Mutations in a minibinder against a Domibacillus DUF3139 domain-containing protein

The target is a DUF3139 domain-containing protein from Domibacillus.

Target sequence: MKRFKITIFLLIFTIGSTLYWYIEYPAHEKLAEARINEYMKLQGIDKSKVWKKRSSRDSKQGRWEISYKFKDEKKIRYQYMYDKSQDRVLLFVFDDPRMNGGRTISRGMNHPPLAEGWTEFDQTGKIVTP

Starting minibinder sequence: SEEEERKALAEEAQKKFGGDPDTLDQIANFYLELKERAKKKGEEKLSERDLEELKIFIELFAPDIDVDKLVEFFKEKQ

This is the structural model for those sequences.
């Protein structure tokens, strides 16, 4: 009787954990993309100019990262980071297209960040202007 | 002299914490950008928000370094 209850508990736990990751990972990516797309829209970015896009979840900190490179700015890397816990986006712009290369720059890019530091969103998915 | 300050910070941080010299150069550069941002607002020190951004930058690019110790290193340099 105790072995049967333990087995059922482990099965339910395994199924629940699997369903959580199967649902959570795509949902997190969709939310991050929606927020970063809204951010990019306000930057005036023409998505047809995208040369490369890389989307991934930071497994250590759990934040979603999307990097973009554009056809007309091949030496610049735009690295967007979405923090789900506070519904906010941070953009780092680098003077080197290589992943993890270059230094952050504050000027000389076609699409500057919308704000210094974090840009927060309200419940409707719109940017909160301070 | 901003370049000299950046190089000195990166070299000292590498001595204390190890890690990739290019990565520490990137972090020192970002720290100095945050300092300039604070100075333009009339502040002598990085705000809590600025320190949070520095922490996140370190977490992204140097996950093998003790983030809190490296942030404290830069806090003491300001």

All structures and binding effects described here are computed, and none has been measured.

1. The mutant with D25E, F30I, E33A and E59Q ranks far worse than the starting design. It cannot be placed reliably on the target, so only the old contacts offer clues. On the binder's helix 2, Asp25 forms a salt bridge with target Arg103, Phe30 rests against target Phe92 and Thr104, and Glu33 hydrogen-bonds to that threonine. On helix 3, Glu59 pairs with target Arg63. Alanine has no side-chain hydrogen bond to offer and glutamine has no charge, so several losses may add up. The starting sequence remains the working design.

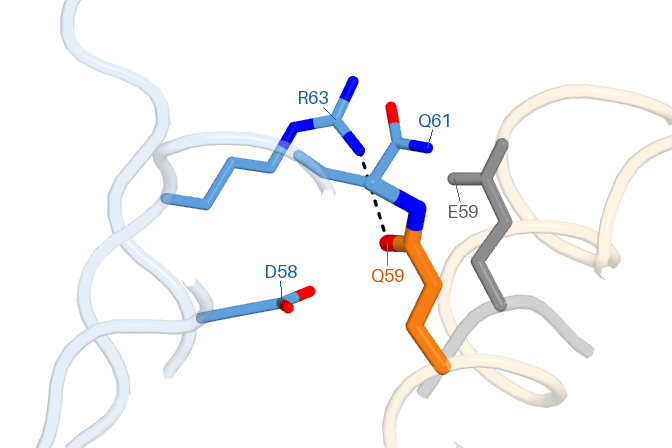
E59Q is shown with the old side chain gray, the new one orange, and target Asp58, Gln61 and Arg63 blue. Here and below, any dashes link polar atoms that lie close in one sampled model; only those that persist from model to model count as bonds in the text.

2. Together, F30V, F57I, L60P and P63N give a much poorer predicted binder, with no dependable model of the complex. In the working design, binder Phe30, Phe57 and Leu60 converge on target Phe92, while the loop residue Pro63 meets target Lys60. Smaller side chains probably leave gaps in this hydrophobic cluster, and a proline could distort helix 3.

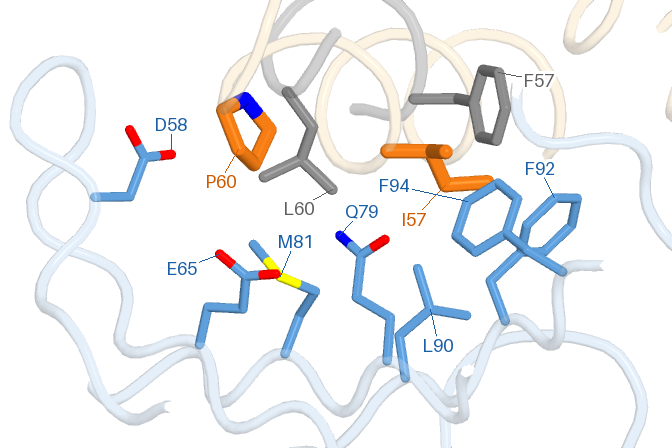
F57I and L60P are shown near target Glu65, Met81, Phe92 and Phe94.

3. With N29W, R37K, R49I and P63E, the binder is predicted to bind far more weakly, and its position becomes uncertain. Binder Asn29, on helix 2, hydrogen-bonds to the backbone and side chain of target Thr104, a fit that bulky tryptophan is unlikely to reproduce. The mutant also replaces binder Arg37, a salt-bridge partner of target Glu116, along with Pro63 and the peripheral Arg49, so the cause is not isolated.

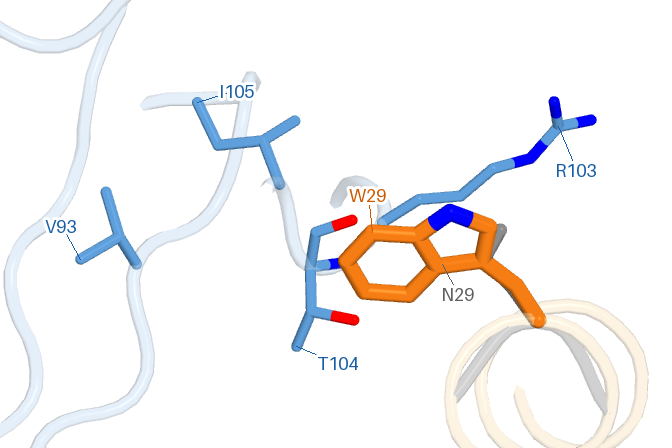
N29W is overlaid on the working design's pose beside target Arg103, Thr104 and Ile105.

4. The combination of Q14E, Q26R, L60M and F61Q ranks better and becomes the working design. Binder Met60 keeps the leucine's contacts with target Met81 and Phe92, and exchanges target Glu65 for Gln79 and Phe94. Next to it, binder Gln61 only grazes target Phe94 and Asn100, where phenylalanine made firm contact. Binder Arg26 keeps a hydrogen bond to the target backbone at Asn100 but not at Gly102, and position 14 on helix 1 has no lasting contact before or after. Flexible methionine may fit this largely hydrophobic patch better, although its share of the gain is unknown.

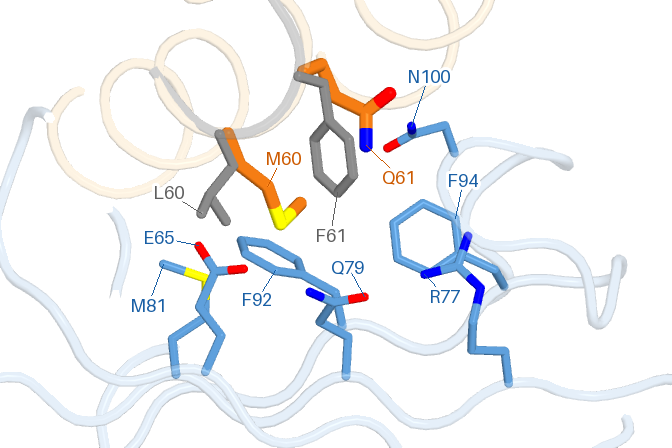
L60M and F61Q are shown with target Gln79, Met81, Phe92, Phe94 and Asn100.

5. Adding R6I and D25E yields a mutant predicted to bind much more tightly, and both are carried forward. Binder Arg6, on helix 1, holds a positive charge close to target Arg103, whereas Ile6 lies against that arginine without repelling it. Binder Glu25 preserves the aspartate's salt bridge to it, and binder Glu3 now forms one too. The likely benefit is a more negative environment for target Arg103, though the two mutations are not tested separately.

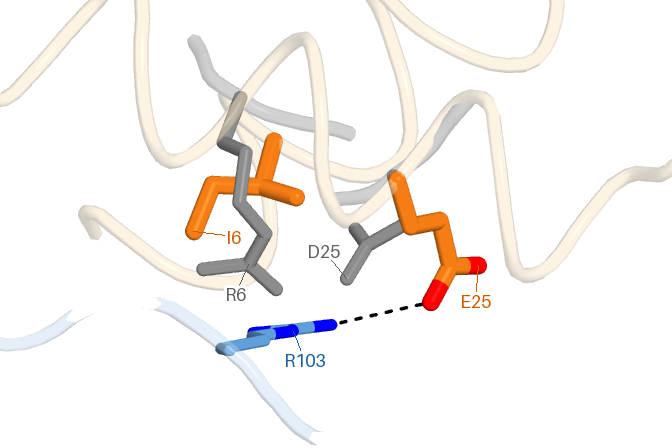
R6I and D25E are shown around target Arg103.

6. N29Y paired with R37H ranks far worse, and no convincing complex emerges. Tyrosine is probably too large to make the hydrogen bonds of binder Asn29 with target Thr104. Histidine, shorter than binder Arg37 and mostly neutral, may also be a poorer neighbor for target Glu116.

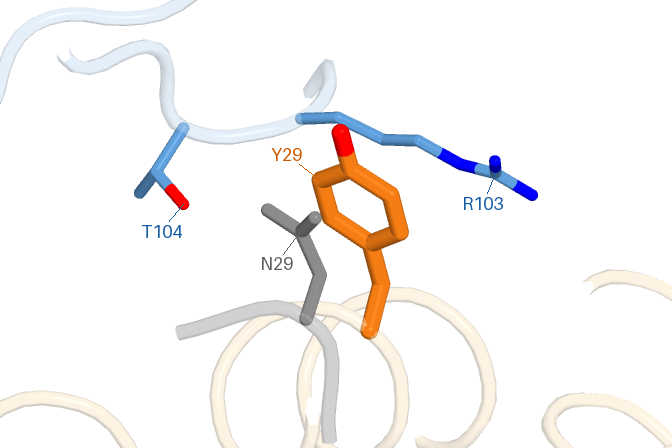
N29Y is shown beside target Arg103 and Thr104.

7. K41E alone makes a much poorer predicted binder. Lys41, on the binder's helix 2, forms a salt bridge with target Glu116, and the mutation brings two negative charges together instead. This reversal is the likeliest cause. The effects also extend along the helix, where binder Arg26 loses contact with target Gly101 and binder Glu33 with target Ile105.

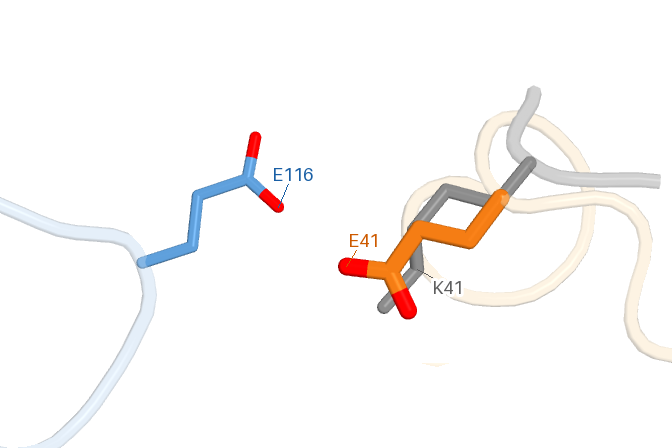
K41E is shown next to target Glu116.

8. The mutant carrying F30A and M60A is predicted to bind far more weakly. Binder Ala30 no longer reaches target Phe92 and scarcely meets target Thr104, against which binder Glu33 also stops packing. Of the methionine's contacts with target Gln79, Met81 and Phe92, binder Ala60 retains only a trace at Met81. Methyl groups appear too small to cover this surface, but either mutation could account for most of the loss.

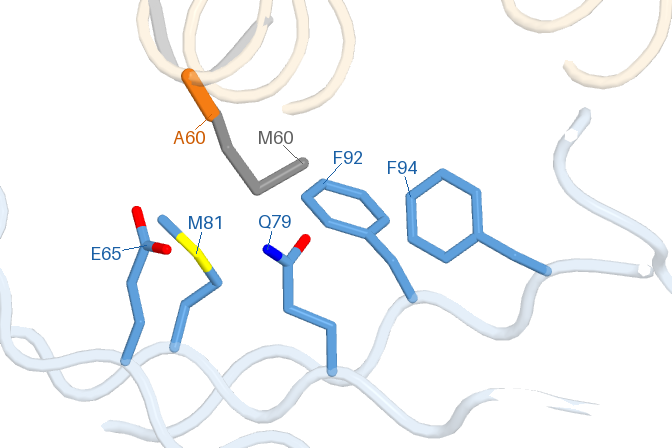
M60A is shown among target Glu65, Gln79, Met81, Phe92 and Phe94.

9. Introducing E33P and R37Y makes the design rank far worse, leaving its binding mode unresolved. In the working design, binder Glu33 hydrogen-bonds to target Thr104 and lies along target Ile105, while binder Arg37 touches target Glu116. Proline removes the carboxylate and may kink helix 2, and tyrosine takes a positive charge away from an acidic partner.

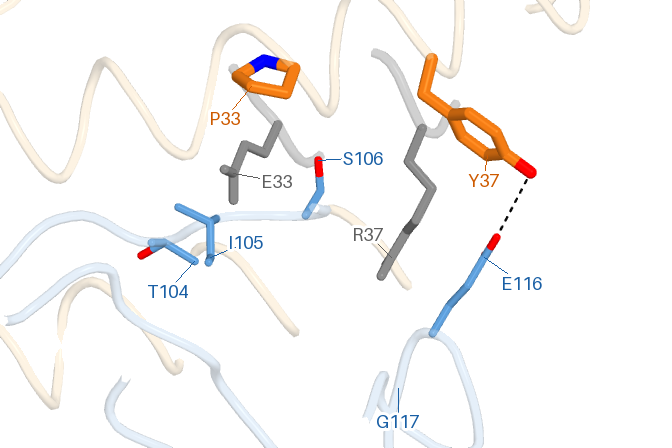
E33P and R37Y are shown with target Thr104, Ile105, Ser106 and Glu116.

10. On its own, M60N gives a better predicted binder and joins the working design. Binder Met60 makes only packing contacts, with target Gln79, Met81 and Phe92. Asparagine still touches target Met81 and now hydrogen-bonds to target Glu65 and Gln79, while Asp64 in the binder's loop gains a salt bridge with target Lys60. Position 60 evidently faces the polar rim of the hydrophobic patch, where hydrogen bonds seem to outweigh some lost nonpolar contact.

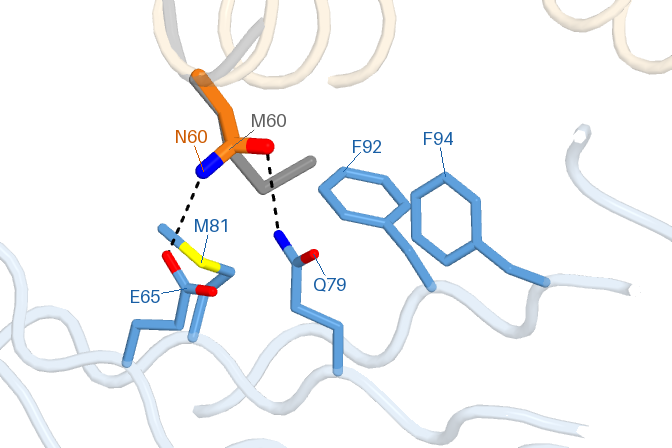
M60N is shown with target Glu65, Gln79, Met81, Phe92 and Phe94.

11. The mutant with I6K, F17L, R49K and D66S is predicted to bind much more weakly. Binder Lys6 returns a positive charge to the vicinity of target Arg103, which loses its salt bridge with binder Glu25, consistent with the repulsion inferred for Arg6. Binder Lys49 also lacks the hydrogen bond that Arg49 now makes to the backbone of target Trp118, and binder Asp64 loses its pairing with target Lys60. Binder positions 17 and 66 have no persistent target contact, so their effects are unclear.

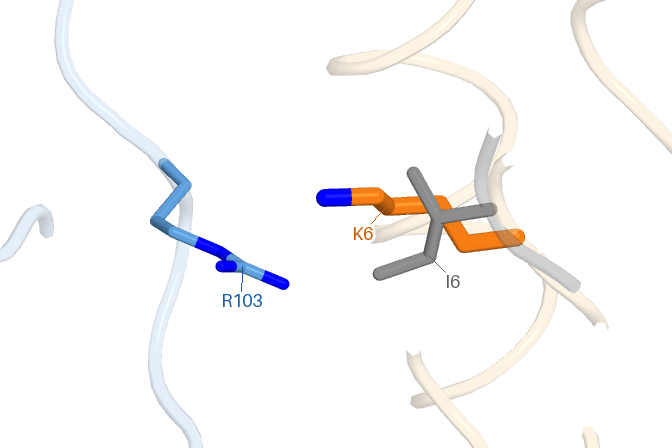
I6K is shown beside target Arg103.

12. R49F with E52W ranks far worse and has no trustworthy placement on the target. Both mutations put aromatic rings at polar sites on helix 3. Phenylalanine cannot supply the hydrogen bond from binder Arg49 to the backbone of target Trp118, and tryptophan cannot replace the salt bridge from binder Glu52 to target Arg88. Either loss could matter.

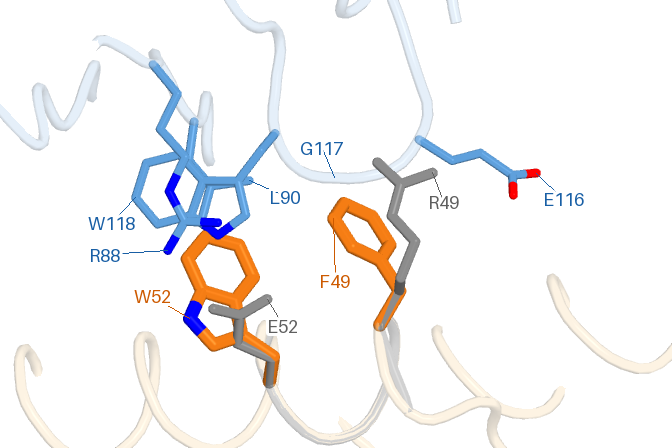
E52W and R49F are overlaid on the working design's pose near target Arg88, Leu90 and Trp118.

13. Combining N29S, E33N, R37Y and E59W produces a far poorer predicted binder whose orientation is uncertain. Binder Asn29 and Glu33 form a hydrogen-bond network with the target loop at Thr104 and Ile105. Binder Arg37 and Glu59 form salt bridges with target Glu116 and Arg63, respectively. Shortening the first pair and neutralizing the second plausibly loosens several parts of the interface at once.

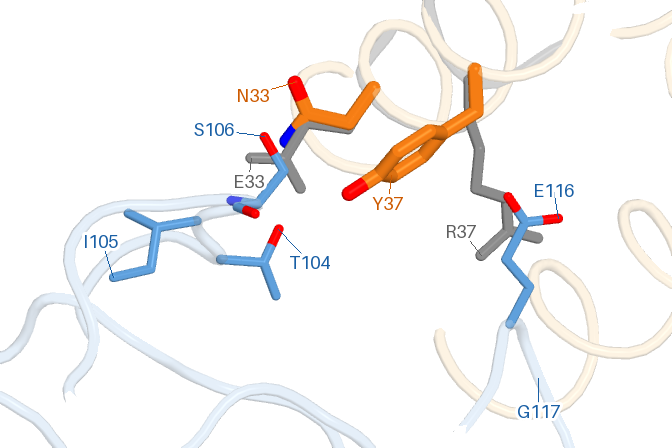
R37Y and E33N are overlaid on the working design's pose with target Thr104, Ile105 and Glu116.

14. With R26E, N29T, K41R and F57Y, the design ranks far worse, and its new contacts cannot be read with confidence. Binder Arg26 lies along the target loop from Gly101 to Arg103, close to where binder Asn29 holds target Thr104, so changing both may release this loop. Tyrosine also adds a hydroxyl where binder Phe57 meets target Phe92, Phe94 and Thr104, which could be costly to bury.

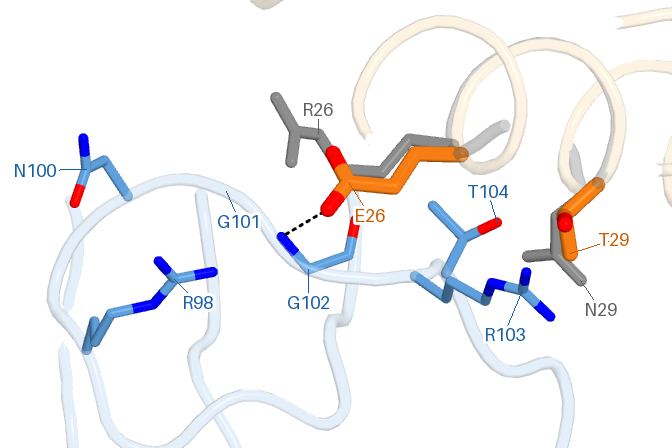
R26E and N29T are shown along target residues Asn100 to Thr104.

15. K41R by itself ranks about the same as the working design, which keeps Lys41. Binder Arg41 preserves the salt bridge with target Glu116, although the lysine's close packing is lost, as is the pairing of binder Asp64 with target Lys60. Compared with K41E, this suggests that the charge matters more here than the shape. It also makes K41R an unlikely sole cause of the previous mutant's decline.

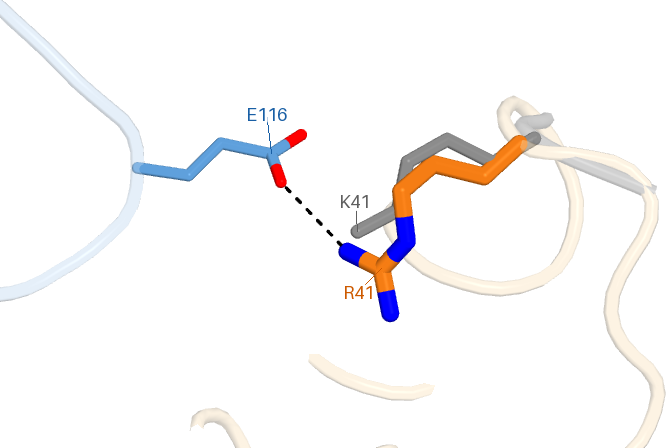
K41R is shown next to target Glu116.

16. The pair K41L and E52R is predicted to bind far more weakly, with no well-defined complex. Leucine removes the charge that binder Lys41 presents to target Glu116, and arginine in place of binder Glu52 would face target Arg88 with a like charge. Both mutations probably erode the charge complementarity of the two surfaces.

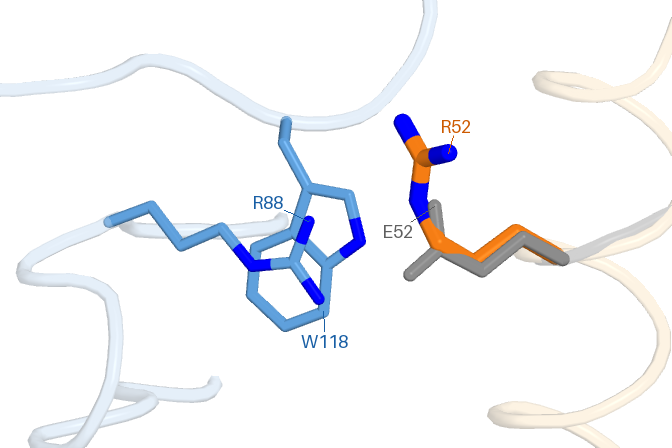
E52R is overlaid on the working design's pose beside target Arg88 and Trp118.

17. The single mutation E53D ranks worse. Binder Glu53, on helix 3, rests against target Leu90, whereas aspartate only skims target Leu90, Phe92, Gly117 and Trp118. Elsewhere, binder Lys41 sits less closely against target Glu116, and binder Asp64 loses its salt bridge. Since the charge is unchanged, the extra methylene of glutamate probably supplies useful reach and nonpolar contact.

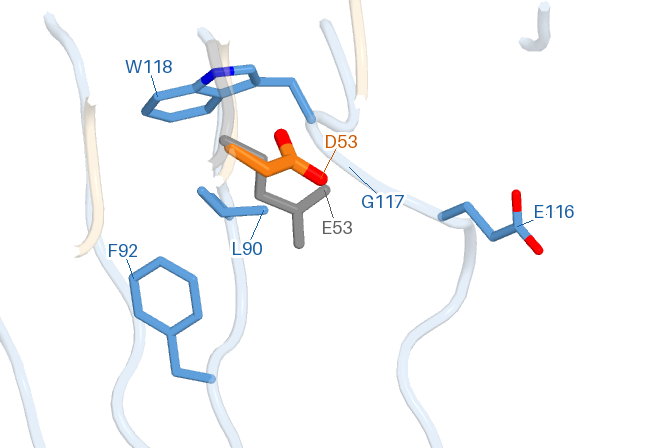
E53D is shown among target Leu90, Phe92, Gly117 and Trp118.

18. E33F together with E52K gives a much poorer predicted binder. Binder Phe33 lies against target Ile105 and Ser106 but loses the glutamate's hydrogen bonds to target Thr104 and the Ile105 backbone. Binder Lys52 gives up the salt bridge with target Arg88 and finds no stable partner. The new aromatic contact apparently cannot offset these combined polar losses.

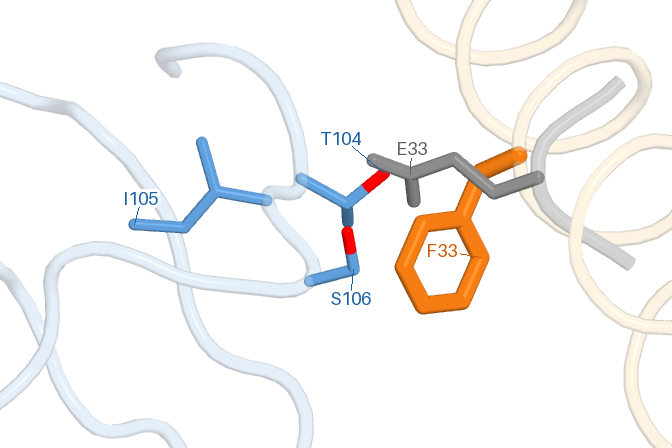
E33F is shown with target Thr104, Ile105 and Ser106.

The best design overall is mutant 10, which differs from the start by R6I, Q14E, D25E, Q26R, L60N and F61Q. It ranks far better than the starting design, and its interface is predicted with confidence.

Final sequence: SEEEEIKALAEEAEKKFGGDPDTLERIANFYLELKERAKKKGEEKLSERDLEELKIFIENQAPDIDVDKLVEFFKEKQ

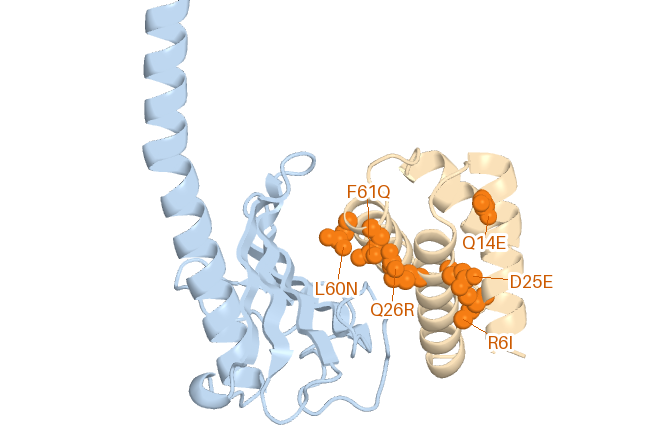
The whole final complex is shown with the target pale blue, the binder pale orange, and the side chains that differ from the start as orange spheres.

The predictions favor a binder with a hydrophobic center and well-matched polar edges. Binder Phe30, Ile56 and Phe57 together cover Leu90, Phe92 and Phe94 on the target's strands, and glutamate serves better than aspartate at binder position 53. At the rim, asparagine is preferred to methionine at binder position 60, where it hydrogen-bonds to target Glu65 and Gln79. Binder Asn29 and Glu33 hold the target loop around Thr104, and every mutant that changes either ranks far worse, though always with other mutations present.

Around target Arg103, the predictions favor a nonpolar side chain at binder position 6 and acids at positions 3 and 25. Target Glu116 is suited by lysine or arginine at binder position 41, alongside Arg37. Binder Glu52 and Glu59 complement target Arg88 and Arg63, although their value, like that of Arg37, is inferred from combined mutations. The predictions argue against like charges facing target Arg103, Glu116 or Arg88, and, less directly, against smaller side chains in the hydrophobic center, prolines in the contacting helices, and aromatic rings in place of hydrogen-bonding residues.